Interviewer: What is the target, and where does the binder sit?

Designer: It is a Metschnikowia protein containing a tRNA ligase kinase domain. A 73-residue minibinder lies across several of its helices and loops, where charged and polar side chains flank a hydrophobic patch. All structures and binding effects here are inferred by computation, not observed.

Interviewer: The target sequence is: MTKILFVPISIVGCGKSTVFRTLRLLYPGLVHIENDRSESKAAFYGEIASALSDPSVDAVLLDRNNHLHMHRKDIVENFKGENVTLVALLFVPKGTLAQQMRGHVLGRIALRGDNHPQVKSKSDFGKAKMIVNSFVRNFAPYDAEDPVDGQFDYVVEMDGSRESSEENVRRIVRFCNGVGLPGGVSVPERSAAETRQELLRSLAYKVDE

The starting binder is: PPDPPLDPDDYAVLRFFNSLLREAAAANGEDPDSGAPASPEVQRAARRRFKEQFGADALDLIEYLRARRREQQ

Each step alters the template, meaning the best binder so far. What's the binding verdict on D10E/A56G/Y64H?

Designer: Unfavorable: far weaker predicted binding, with no reliable pose. In the template, Asp10 pairs with target Arg137, Ala56 rests against target Asn35 and Asp36, and Tyr64 meets target Leu68 and Asn138. Glycine removes a methyl group and may loosen the binder's third helix, but the three effects cannot be separated.

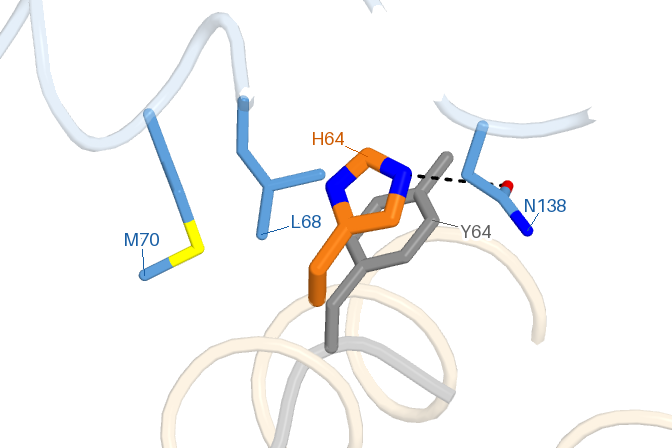
Y64H beside target Leu68, Met70 and Asn138, with the old side chain gray, the new one orange and target residues blue. Only one of the repeated predictions is pictured each time, with dashes for its possible hydrogen bonds; only those that persist from model to model count as bonds in the text.

Interviewer: How does A12S/F54R/R68L change affinity?

Designer: It probably lowers it sharply, and no convincing complex forms. Binder Ala12 and Arg68 only graze the target, whereas Phe54 lies against target Lys127, Ala128 and Ile131. Arginine there plausibly puts unwelcome positive charge beside a lysine and a hydrophobic surface.

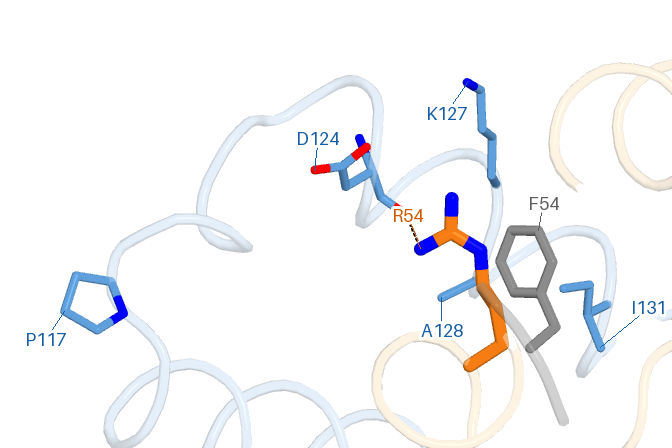
F54R near target Lys127, Ala128 and Ile131.

Interviewer: What is the net effect of F16A/R49K/L65I?

Designer: A net loss in predicted binding. Alanine cannot reach target Lys127 and Met130 as the binder's Phe16 ring does, and binder Val13 also loses Met130. That seems the likeliest cause, since the other two substituted positions contribute little contact.

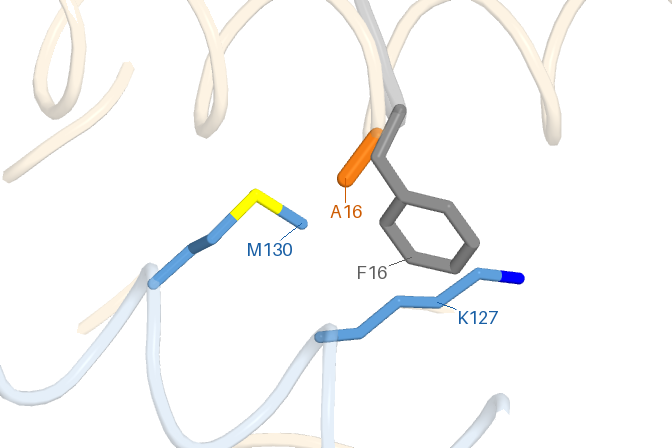
F16A beside target Lys127 and Met130.

Interviewer: Briefly: A12L/F16W/D57H and binding?

Designer: They are predicted to impair it severely, leaving the pose uncertain. Binder Asp57 forms a salt bridge with target Lys16 and hydrogen bonds to target Asn35 and the Asn65 backbone. Histidine gives up that negative charge, while the other two enlarged side chains may crowd target Met130.

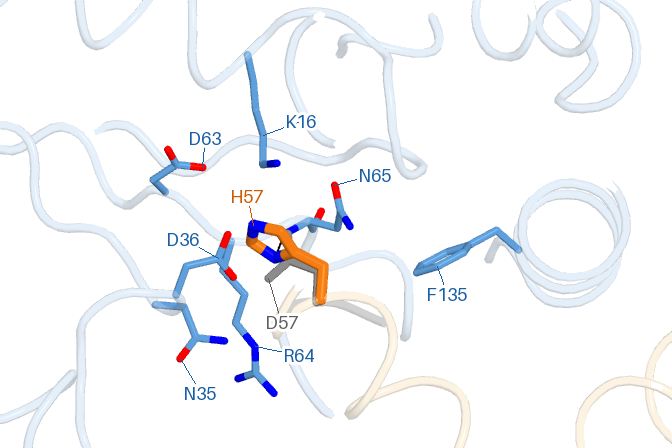
D57H among target Lys16, Asn35, Arg64 and Asn65.

Interviewer: Would F50Y/E52H/D60E bind better or worse than the template?

Designer: Far worse, by prediction, with no dependable placement. Binder Phe50 touches target Ile131, Asp60 pairs with target Arg64, and Glu52 is peripheral. A hydroxyl near a hydrophobic contact or a longer acid could each spoil the fit.

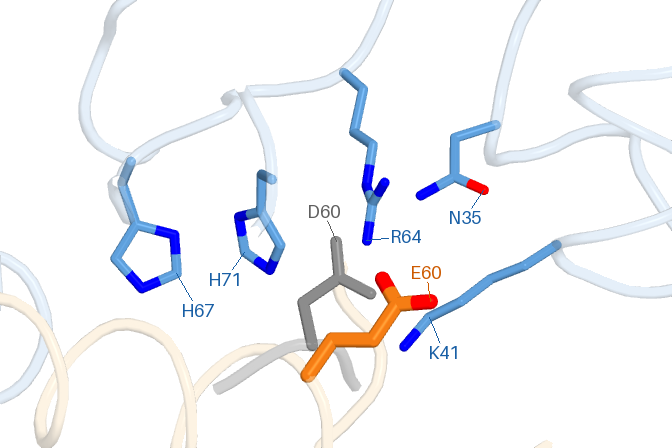
D60E, overlaid on the template's pose, near target Arg64 and His71.

Interviewer: Quick sanity check on P4R/D10E/Q53E: gain, loss, or wash?

Designer: A predicted gain, and this becomes the template. Unlike the proline, binder Arg4 reaches the target, lying against Arg137 despite their like charges and hydrogen bonding to Asn138. Binder Glu10 keeps the bond to target Asn138 but loses the Arg137 salt bridge, and binder Glu53 sits near the similarly charged target Asp124. The added reach may outweigh those costs, though no substitution is isolated.

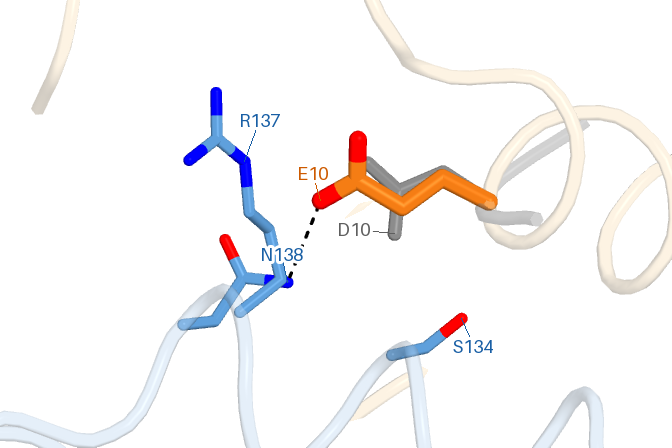
D10E beside target Ser134, Arg137 and Asn138.

Interviewer: What's the verdict on A12D/A56G/I62L?

Designer: Unfavorable: much weaker modelled binding, without a trustworthy pose. Binder Ala56 loses the methyl facing target Asn35 and Asp36, and Asp12 brings charge near target Met130. Binder Ile62 has no stable target contact, so any effect there is presumably indirect.

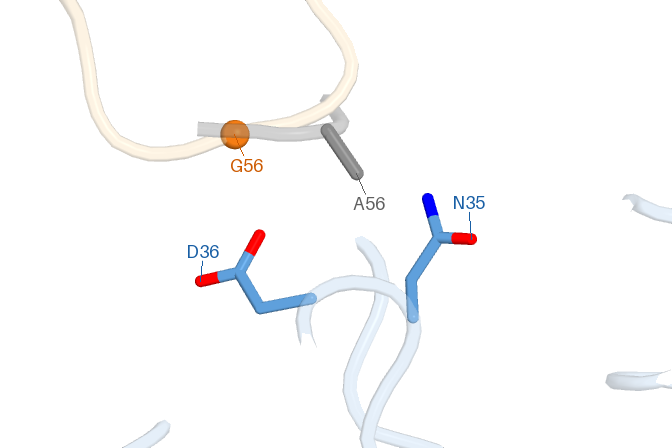
A56G, overlaid on the template's pose, beside target Asn35 and Asp36.

Interviewer: What does D7L/F54M/L61R do to affinity?

Designer: It probably lowers it greatly; no clear pose emerges. Binder Leu61 nestles against target Ile131, Ser134 and Phe135, where burying arginine is likely costly. The binder also gives up its Phe54 ring and Asp7's salt bridge to target Arg137.

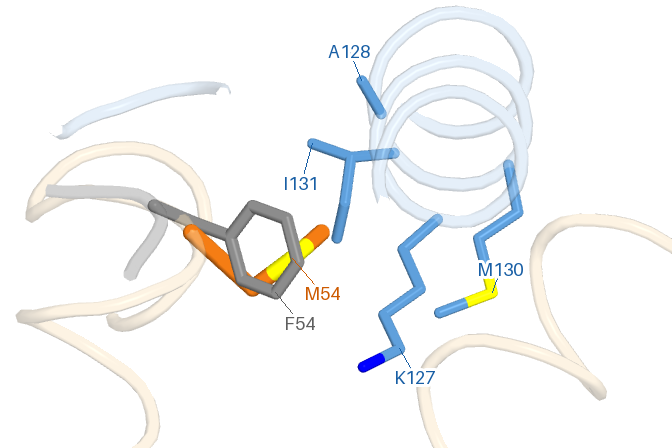
F54M, overlaid on the template's pose, near target Lys127 and Ile131.

Interviewer: And the net effect of F16N/F54A/A58L?

Designer: A large computed loss in binding, with the docking unresolved. Both binder rings against target Lys127 disappear, presumably uncovering target Met130 and Ile131 too. Leucine might also crowd target Phe135, which binder Ala58 only brushes.

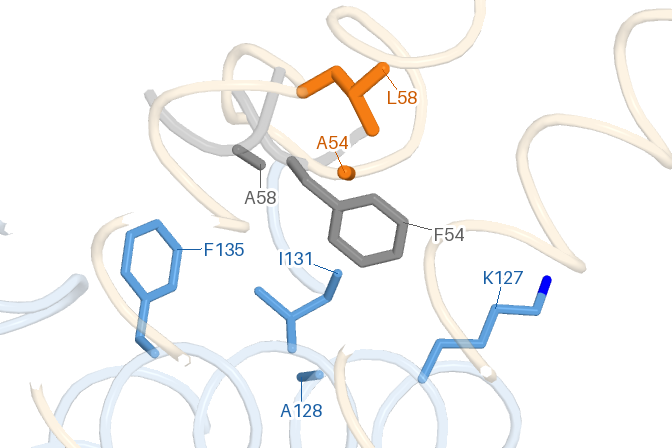
F54A and A58L, overlaid on the template's pose, near target Lys127, Ile131 and Phe135.

Interviewer: Briefly: E10D/A12D/A56G?

Designer: It impairs predicted binding. Binder Asp10 hydrogen bonds to target Ser134 and Asn138, and Asp12 touches target Met130, but binder Asp9 loses its Met130 contact and its bond to target Asn133. Binder Gly56 keeps the backbone bond to target Asp36 without alanine's packing. A pose survives here, so A12D/A56G does not always abolish one.

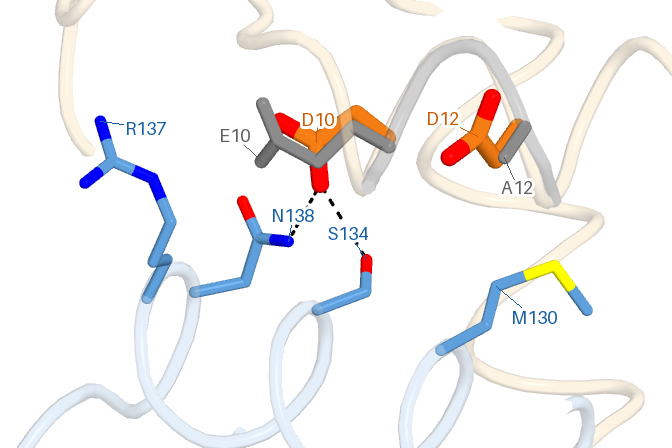
E10D and A12D near target Met130, Ser134 and Asn138.

Interviewer: Would F16D/D60K/E63W bind better or worse?

Designer: Much worse in the prediction, which finds no secure pose. Binder Asp60 and Glu63 pair with target Arg64 and Lys41, respectively. Both acids go, and the new lysine probably repels that arginine. Meanwhile, an acid replaces the binder's Phe16 ring beside target Met130.

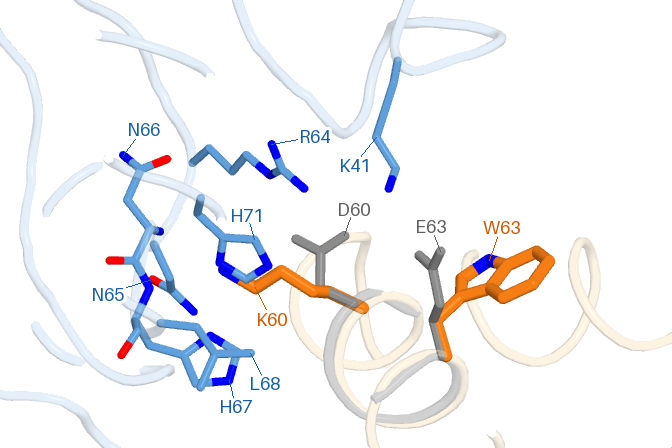
D60K and E63W, overlaid on the template's pose, near target Lys41, Arg64 and His71.

Interviewer: A58I/L61M/E63Q: gain, loss, or wash?

Designer: A heavy predicted loss, with no settled pose. Glutamine cannot keep binder Glu63's salt bridge to target Lys41. The other substitutions stay hydrophobic but reshape the surface facing target Phe135, so shape may matter as well as greasiness.

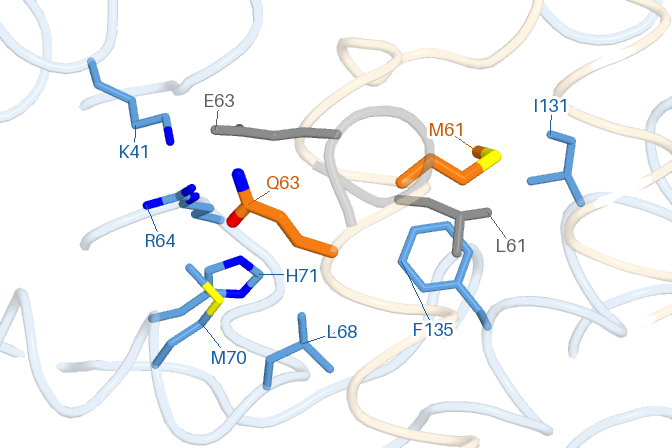
L61M and E63Q, overlaid on the template's pose, near target Lys41, Ile131 and Phe135.

Interviewer: What's the binding verdict on E10S/K51I/Y64F?

Designer: Unfavorable: weaker predicted binding. Binder Ser10 bonds to target Ser134 and Asn138, and Phe64 adds contact with target Met70. However, binder Ile51 cannot make lysine's hydrogen bond to the target's Ser38 backbone. The pose shifts and binder Phe16 leaves target Lys127 and Met130, which may outweigh the local gains.

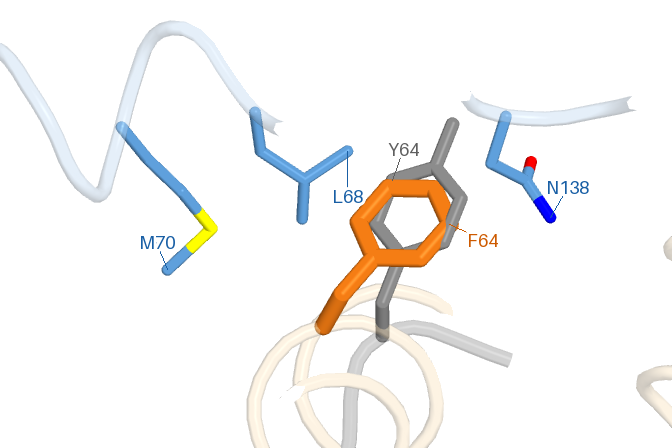
Y64F beside target Leu68, Met70 and Asn138.

Interviewer: How does R4I/A56S/D57Q change affinity?

Designer: It probably lowers it steeply, and the placement becomes unreliable. Glutamine, like histidine earlier, lacks the charge that binder Asp57 offers target Lys16. That is a plausible shared cause, but the binder also loses Arg4 and gains a hydroxyl at Ala56's contact with target Asn35 and Asp36.

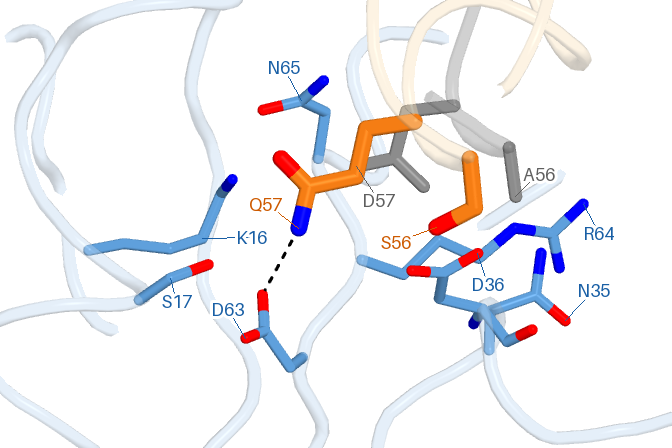
D57Q and A56S near target Lys16, Asn35, Asp36 and Asn65.

Interviewer: What is the net effect of R4E/F54A/D60L?

Designer: A net loss in modelled binding. Binder Glu4 gains a salt bridge to target Arg137, but Leu60 merely rests against target Arg64 and His71, without aspartate's charge pairing. Binder Ala54 scarcely reaches target Ile131, and binder Phe50 loses it too. A new bridge at the edge apparently cannot repay these losses.

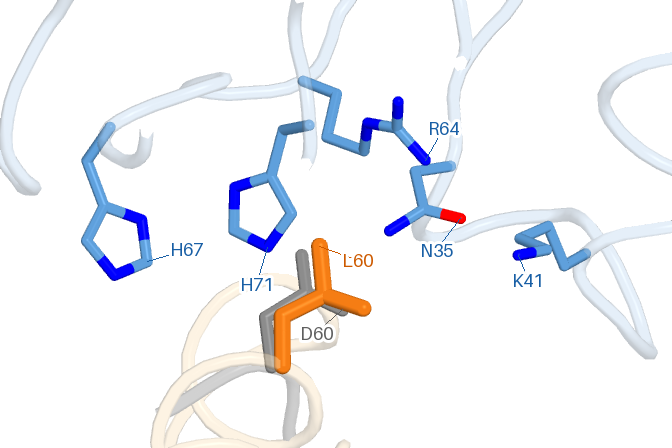
D60L beside target Arg64 and His71.

Interviewer: Briefly: F54L/L61I/L65M and binding?

Designer: They are expected to impair it badly, with no credible pose. Binder Phe54 and Leu61 both meet target Ile131, while Leu65 only skims target Asn138. All three remain hydrophobic, suggesting that ring shape or branching matters to the fit.

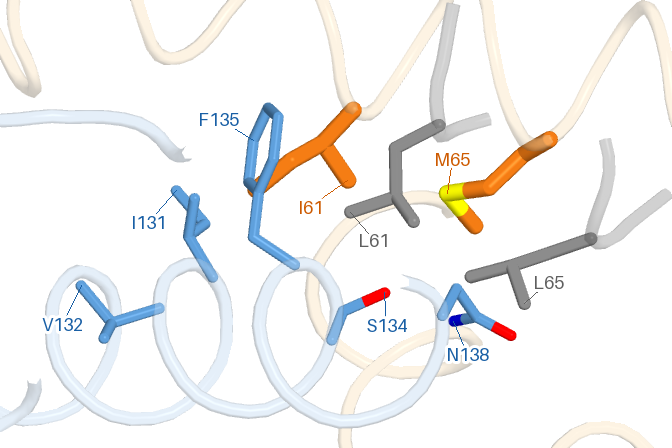
L61I and L65M near target Ile131, Phe135 and Asn138.

Interviewer: Would A56T/A58W/Y64Q bind better or worse?

Designer: Far worse, as computed, and the complex is poorly defined. Larger residues replace two binder alanines, possibly crowding target Asn35, Asp36 and Phe135. Glutamine also removes the binder's Tyr64 ring from beside target Leu68.

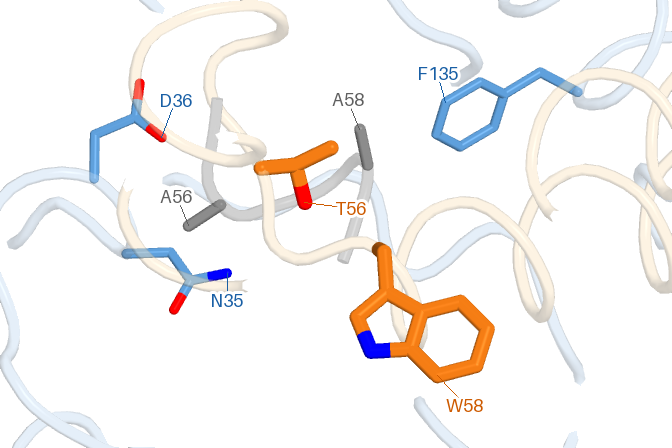
A56T and A58W, overlaid on the template's pose, near target Asn35, Asp36 and Phe135.

Interviewer: Quick check on P1S/Y64H/R69Y: gain, loss, or wash?

Designer: A large predicted gain, making this the template. Binder His64 meets target Leu68 and Asn138 just as tyrosine does, and binder positions 1 and 69 have no stable target contact before or after. Binder Arg4 even loses its bond to target Asn138, and Phe50 its contact with target Ile131, so the contacts don't explain the gain. Y64H and D10E both appear in the poorly performing first step, a reminder that a group's result does not judge each member.

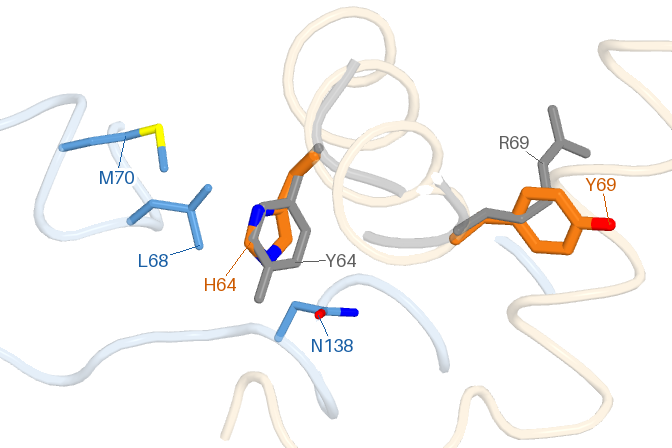
Y64H and R69Y, with target Leu68, Met70 and Asn138.

Interviewer: Which design is best overall?

Designer: The one carrying P1S/P4R/D10E/Q53E/Y64H/R69Y, predicted to bind far better than the start. Its sequence is: SPDRPLDPDEYAVLRFFNSLLREAAAANGEDPDSGAPASPEVQRAARRRFKEEFGADALDLIEHLRARYREQQ

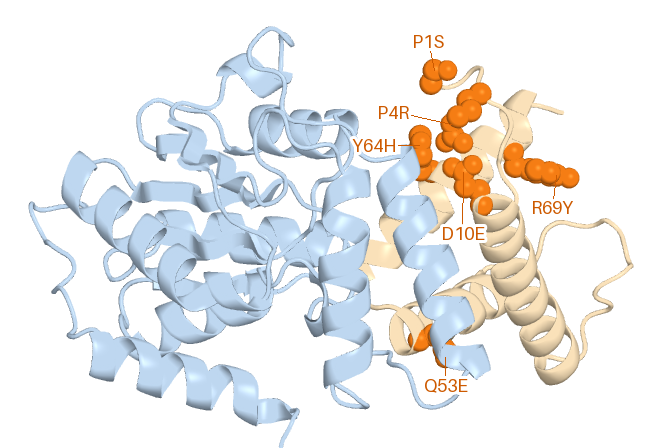
The final complex, with the target pale blue, the binder pale orange and side chains that differ from the start as orange spheres.

Interviewer: So what does this target want from a binder?

Designer: The substitutions come in groups, so each preference is an inference. The predictions favor a closely fitted hydrophobic center: binder Val13, Phe16, Phe54 and Leu61 covering target Lys127, Met130, Ile131 and Phe135. Beside it they favor short acids, with binder Asp57 facing target Lys16 and Asp60 facing target Arg64. Binder Lys51 and the small Ala56 hold the region around target Asp36.

At the rim, the favored binder offers Arg4, Asp7, Asp9 and Glu10 to the target's Asn133, Ser134, Arg137 and Asn138, and sets the His64 ring against target Leu68. The predictions disfavor variants that shrink, charge or reshape the central hydrophobic residues, replace Asp57 or Asp60, enlarge Ala58, or trade Ala56 for glycine or something bulkier. Even conservative changes at those binder positions accompany losses, while the rim appears to leave more room for variation.